# Tuning a helical minibinder against a Paenibacillaceae HIT family protein

Target, a HIT family protein from Paenibacillaceae: MNIVYENELITCVLDIDPFNEGHTLILPKKHCLDLDEMDADTSHAVMDAARILTGTLKLLFRPDGVRVCQDGGIFNDLTHYHMHLIPRYAEDHFVWGEPARPHDAAQRLSRTKEKIANALSVGKRRE

Starting binder, 65 residues: RRKRSRKRKKYFLKQLLKILDRDEEQLEKKAKGMNKEELKKIKKEFPDYEGLKDYIAQELKKEEQ

In silico complex, binder last:
Amino acid sequence: MNIVYENELITCVLDIDPFNEGHTLILPKKHCLDLDEMDADTSHAVMDAARILTGTLKLLFRPDGVRVCQDGGIFNDLTHYHMHLIPRYAEDHFVWGEPARPHDAAQRLSRTKEKIANALSVGKRRE
Amino acid sequence: RRKRSRKRKKYFLKQLLKILDRDEEQLEKKAKGMNKEELKKIKKEFPDYEGLKDYIAQELKKEEQ
């Protein structure tokens, strides 16, 4: 495994099947499935590494940008949380996709906002 | 976003386990000779690796079946 950066909380390695050169993964050393299970110290370490590595990747590879992404649930084939940093170039064939199924979420934004705000307010009561 | 094959996933999990084993060995060496107060401090700085190692062991067992 090609470790490019690490500390006590995280390890950062090159993806063995990179989309573009420099494609890097940031992995916590504590198991978690998704972002909501990650404790604060670990999440800070992940984001700090992302900041450092983004700068490093820009310096070394001079990309047009860096994609930062992660998948959860059935879309994470490793199951253990990891963040991707991918150097991107204007003509590397990125394609914007449309939703496979029509939906009316844009017409329900006010209701969606209220659902989220209410759920967050209930969570705060347990402080 | 490409799904990893079972062979690539198995390889990745084994390599991650090696990283965790290395970290535990380094922690044990660093902890040698520490008193109780020093041990409390170092345990706060490092994660409990056992949880992730247990997860990896379970996943590797599944890949063998």

The binder's first helix lies across target strand residues Thr11, Val13 and Leu25, with Met1, Ile16 and Leu78 in adjoining loops. Its second helix meets the target's Glu8, Lys29 to His31, Thr79 and His80. All structures and binding outcomes here are computational predictions, and none has been measured. Each trial mutates the parent, meaning the best binder so far.

## The Leu78 patch and the His31 loop

Trial 1 changes lysine 9 to asparagine and leucine 52 to phenylalanine, and is predicted to bind worse. In the parent, Lys9 rests on the target's Leu78, while Leu52 fits against target residues 29 to 31 and His80. The variant cannot be placed reliably, but a shorter residue 9 might lose its reach, or a ring at 52 might crowd the loop.

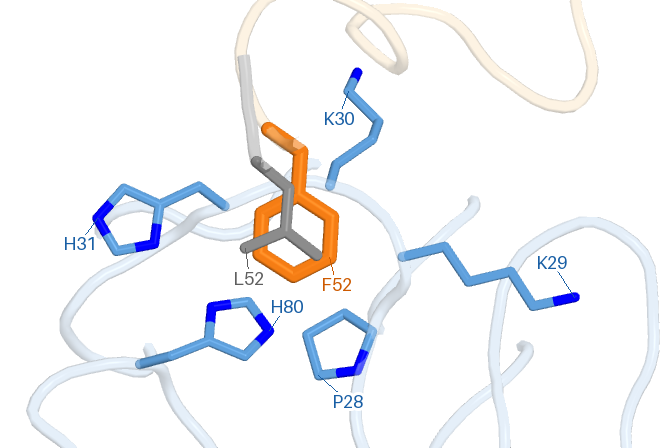
Leucine 52 to phenylalanine, overlaid on the parent's pose near target Lys29, His31 and His80, with the old side chain gray, the new one orange and target residues blue. The close-ups each come from a single predicted structure, whose polar contacts are dashed; only those that persist from model to model count as bonds in the text.

Trial 2, phenylalanine 12 to leucine with leucine 52 to threonine, is a predicted gain. Leu12 gives up the target's Val13 but stays against Leu25 and Leu78. Thr52 hydrogen bonds to the backbone of target Lys29 and His31, which leucine's side chain cannot do, so a small hydroxyl plausibly suits this loop. Binder Arg4 also gains a salt bridge to target Asp17. Both mutations carry forward.

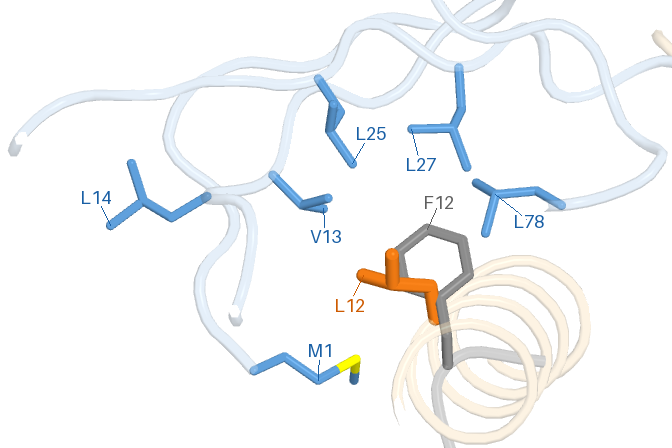
Phenylalanine 12 to leucine, beside target Val13, Leu25 and Leu78.

## Along the first helix

Trial 3 combines leucine 16 to phenylalanine, lysine 18 to glutamate and tyrosine 55 to phenylalanine, and predicted binding is about unchanged. Leu16 touches target His80, whereas Phe16 also reaches Thr11, Leu27 and Lys29. However, Glu18 only grazes target Met1, and Phe55 loses the hydrogen bond to the target's Thr79 backbone. These effects may cancel, and the parent stays.

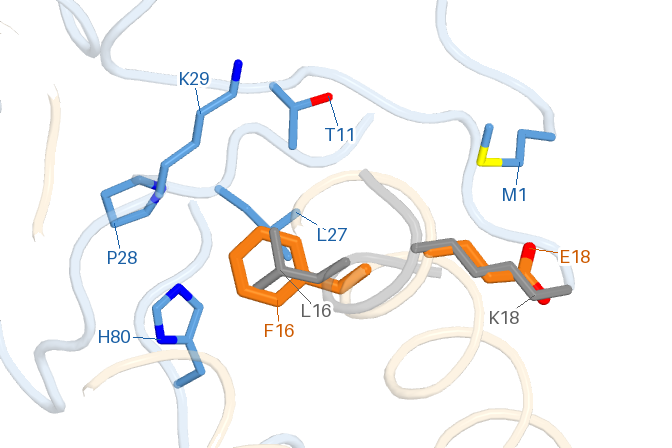
Leucine 16 to phenylalanine and lysine 18 to glutamate, with target Met1, Thr11, Leu27 and His80.

Trial 4, lysine 9 to phenylalanine with isoleucine 19 to threonine, is expected to be a much weaker binder. The parent's Lys9 hydrogen bonds to target Thr79, and its Ile19 covers target Met1, Ile3 and Thr11. No dependable complex emerges, though phenylalanine cannot make that bond and threonine offers less nonpolar surface to a largely greasy patch.

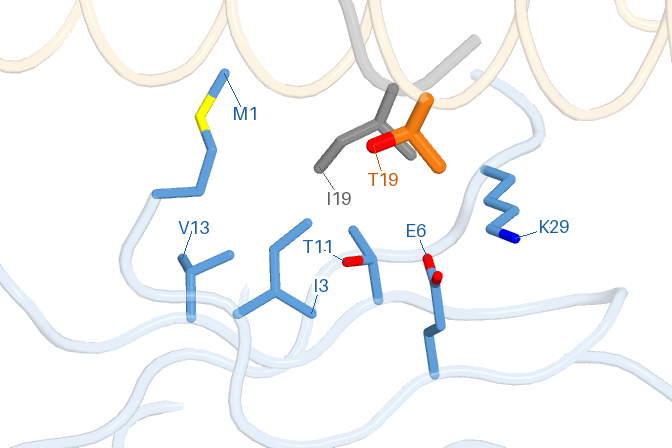
Isoleucine 19 to threonine, near target Met1, Ile3 and Thr11.

Trial 5 takes tyrosine 11 to phenylalanine, leucine 12 to alanine and threonine 52 to valine, for a large predicted loss. The parent's Tyr11 leans on target Ile16. The variant's placement is uncertain, but alanine probably falls short of the target's Leu25 and Leu78, and valine mimics threonine's shape without the hydroxyl that bonds to the target backbone.

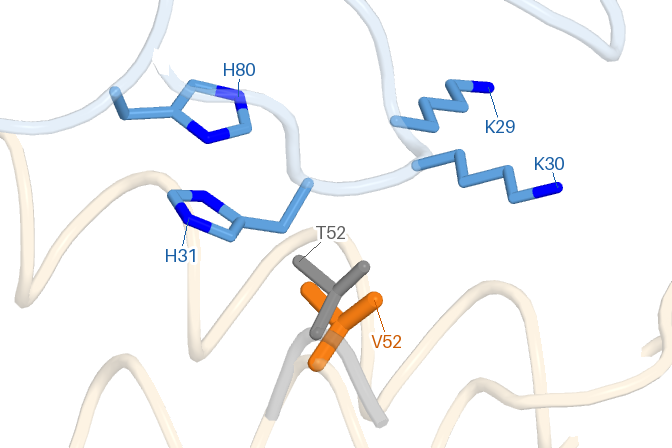
Threonine 52 to valine, overlaid on the parent's pose beside target Lys29, Lys30 and His31.

In trial 6, leucine 13 to arginine with leucine 16 to histidine is strongly disfavored by the calculation. Leu13 only brushes target Leu78 and His80, while Leu16 sits against His80. With no trustworthy pose, I can only infer that polar replacements disturb either the interface or the binder's own packing.

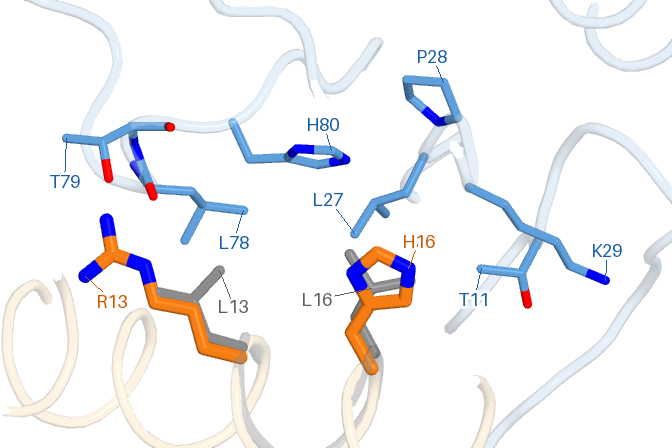
Leucine 16 to histidine and leucine 13 to arginine, overlaid on the parent's pose near target Leu27, Leu78 and His80.

## Around Glu8, Lys29 and the neighboring strands

Trial 7 changes lysine 18 to glutamate, aspartate 23 to serine and glutamate 45 to arginine, and is predicted to bind better. Residue 18 stays against target Met1. Asp23 forms a salt bridge with target Lys29 but also sits near the like-charged Glu6, whereas Ser23 hydrogen bonds to Lys29 without that repulsion. Arg45 pairs with target Glu8, where Glu45 has no steady partner, and binder Tyr49 gains a hydrogen bond to Glu8's backbone. Better charge matching is a plausible explanation, and all three mutations are kept.

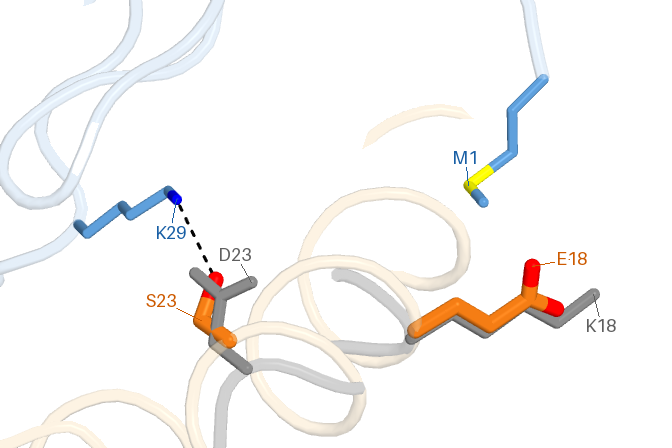
Aspartate 23 to serine and lysine 18 to glutamate, with target Lys29 and Met1.

Trial 8 brings leucine 12 to valine, leucine 16 to histidine and isoleucine 56 to threonine, and is predicted to bind far worse. The model finds no convincing arrangement. Valine shortens the side chain meeting target Leu25 and Leu78, and the other two mutations put polar groups where hydrocarbon meets target His80. His16 recurs from trial 6, but is never tested alone.

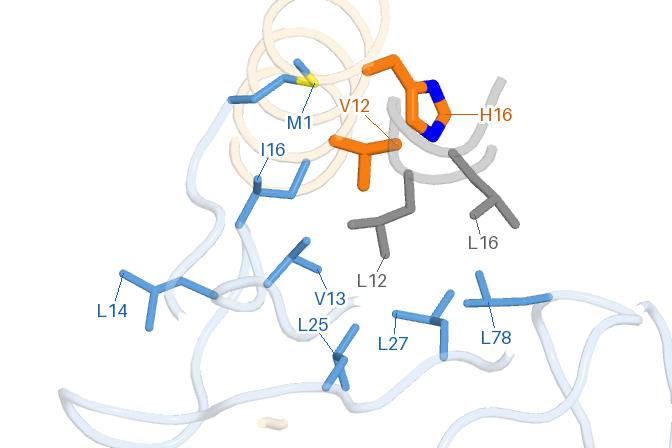
Leucine 16 to histidine and leucine 12 to valine, overlaid on the parent's pose near target Leu25, Leu27 and Leu78.

Trial 9 changes tyrosine 11, leucine 16 and tyrosine 49 each to phenylalanine, with essentially no predicted change. Phe11 keeps its contact with target Ile16, and Phe16 again spreads onto target Thr11, Leu27 and Lys29. Phe49 loses the bond to the target's Glu8 backbone and scarcely reaches Lys29, perhaps offsetting that extra coverage. The parent stays, and Phe11 now looks an unlikely culprit for trial 5.

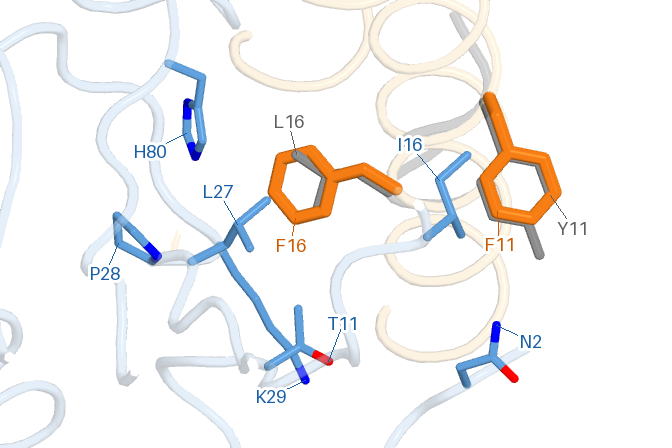
Leucine 16 and tyrosine 11 each to phenylalanine, with target Thr11, Ile16, Leu27 and His80.

Trial 10, leucine 13 to valine with phenylalanine 46 to leucine, gives a large predicted loss and no reliable pose. Leu13 hardly meets target Leu78, and Phe46 contacts only target Glu8. Such modest contacts don't explain the result, so these residues may help support the binder's fold.

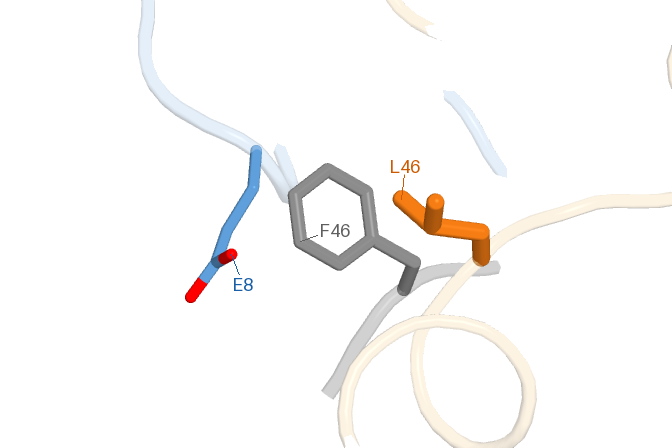
Phenylalanine 46 to leucine, beside target Glu8.

Trial 11 combines glutamine 15 to glutamate, leucine 16 to phenylalanine and tyrosine 55 to phenylalanine, and is favored by the calculation. Glu15 retains target Met1 and the hydrogen bond to Asn2's backbone, and adds Val13. Phe16 makes its broader contacts again, while Phe55 trades a bond to the target's Thr79 backbone for packing against that residue. Binder Tyr11 also gains a bond to target Asn2. Both rings appear in the neutral trial 3, which hints at a role for Glu15, although the backgrounds differ. All three carry forward.

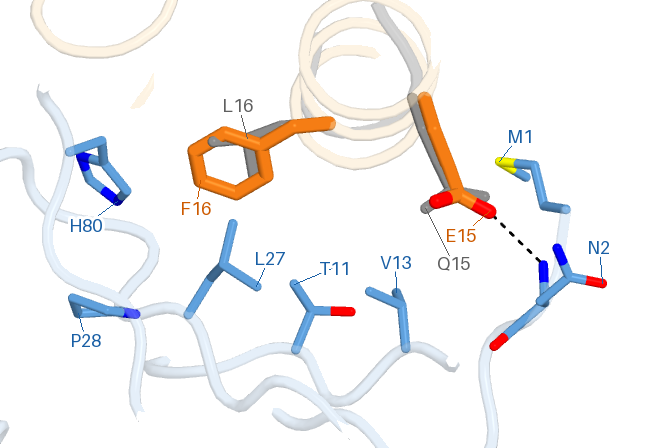
Leucine 16 to phenylalanine and glutamine 15 to glutamate, with target Met1, Asn2, Val13 and Leu27.

## The interface rim

Trial 12, lysine 7 to histidine with glutamate 50 to glutamine, leaves predicted binding about level. Neither original residue holds a steady target contact. His7 just skims target Ile16 and Gln50 finds no lasting partner, consistent with peripheral positions. The parent is retained.

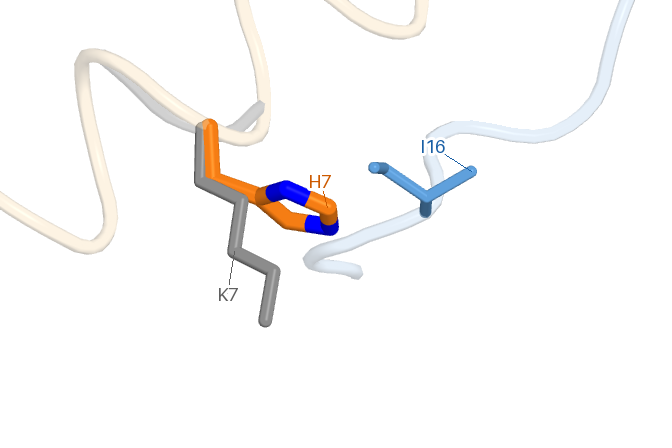
Lysine 7 to histidine, near target Ile16.

Trial 13, glutamate 15 to methionine with phenylalanine 46 to methionine, is expected to be a weaker binder. Met15 adds contact with target Leu27 but loses the bond to Asn2's backbone, and Met46 still touches target Glu8. Binder Arg8 also loses packing against target Asp15 and Ile16. Extra nonpolar contact may not repay the missing hydrogen bond, though Met46 could share the blame.

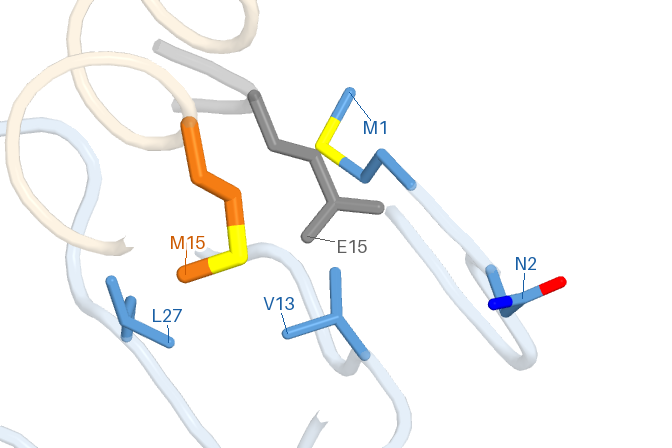
Glutamate 15 to methionine, with target Met1, Asn2, Val13 and Leu27.

Trial 14 changes tyrosine 49 to arginine and glutamate 59 to glutamine, and is heavily disfavored by the calculation. Arg49 preserves the bond to the target's Glu8 backbone but puts positive charge beside target Lys29, which loses contact with binder Pro47 and Thr52. Gln59 still hydrogen bonds to target Thr79, with less packing. Repulsion from Lys29 seems the likelier cause.

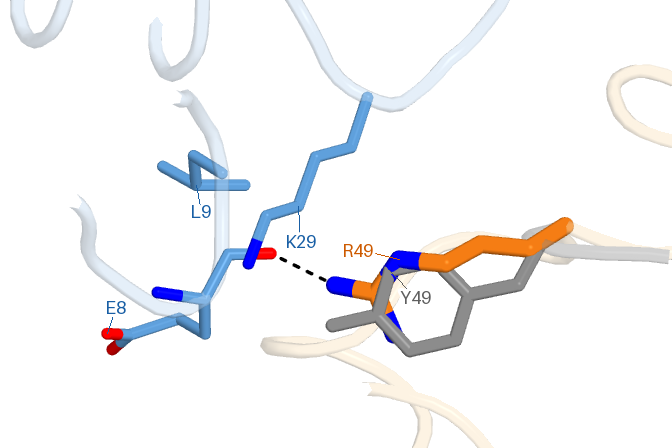
Tyrosine 49 to arginine, among target Glu8, Leu9 and Lys29.

In trial 15, arginine 8 to lysine with lysine 9 to valine is predicted to bind worse. Arg8 bridges target Asp15 and Asp77, while Lys8 pairs with Asp17 instead, and binder Arg4 shifts from Asp17 to Asp15. Val9 keeps target Leu78 but loses the bond to Asp77's backbone. Arginine's broad guanidinium and lysine's reach at position 9 may serve this acidic edge better.

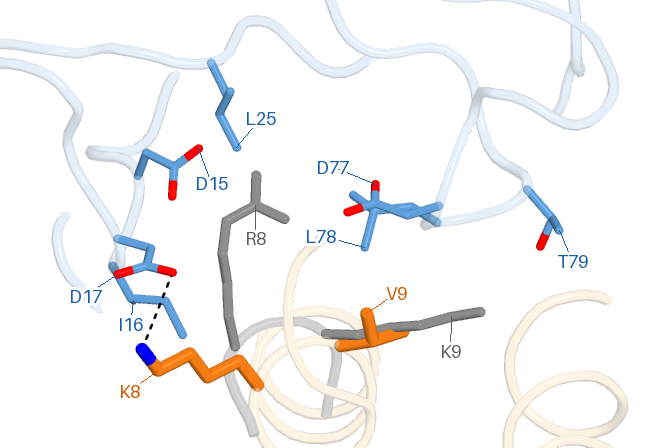
Arginine 8 to lysine and lysine 9 to valine, with target Asp15, Asp17, Asp77 and Leu78.

Trial 16, lysine 7 to histidine with lysine 41 to arginine, is expected to be a stronger binder. His7 again only skims target Ile16. Unlike Lys41, which has no steady contact, Arg41 forms a salt bridge with target Glu8. Binder Arg45 regains its own bridge there, as Phe46 and Pro47 lose contact with Glu8. Since His7 appears in the neutral trial 12, Arg41 is the likelier contributor. Both are kept.

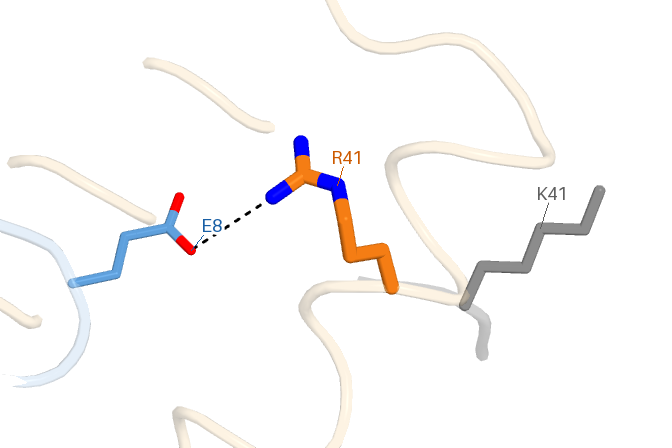
Lysine 41 to arginine, beside target Glu8.

## The whole interface

The trial 16 design is the best overall, predicted to bind far better than the start and with a confidently modelled interface: RRKRSRHRKKYLLKEFLEILDRSEEQLEKKAKGMNKEELKRIKKRFPDYEGTKDFIAQELKKEEQ

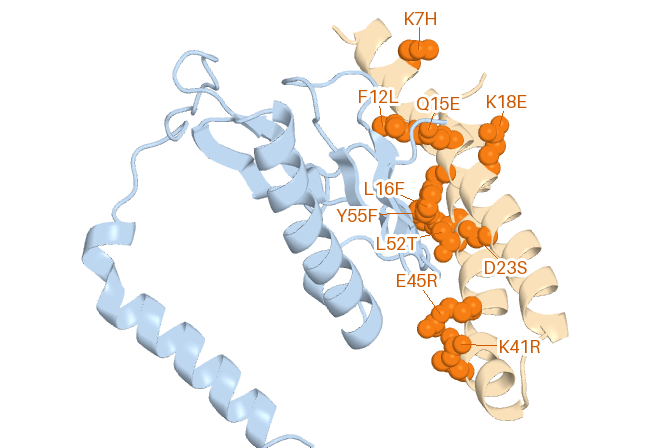
The final complex, with the target pale blue, the binder pale orange and side chains that differ from the start as orange spheres.

Because mutations come in groups, single-position preferences remain inferences. The predictions favor a nonpolar center, with binder Leu12 against target Leu25 and Leu78, Phe16 across target Thr11, Leu27 and His80, Ile19 over target Met1 and Ile3, and Ile56 beside target His80.

Around it, they favor well-placed polar groups. Binder Thr52, Glu15 and Tyr49 hydrogen bond to the target backbone, and neutral Ser23 meets target Lys29. The target's acidic edges suit long basic side chains: binder Arg8 and Lys9 around Asp15 and Asp77, and Arg41 and Arg45 at Glu8.

The calculations argue against going smaller than leucine at binder position 12, adding polarity at 16, 19 or 56, putting positive charge at 49, or replacing Lys9. Binder Leu13 and Phe46 also deserve caution despite their sparse contacts, since every variant that changes either is a predicted loss.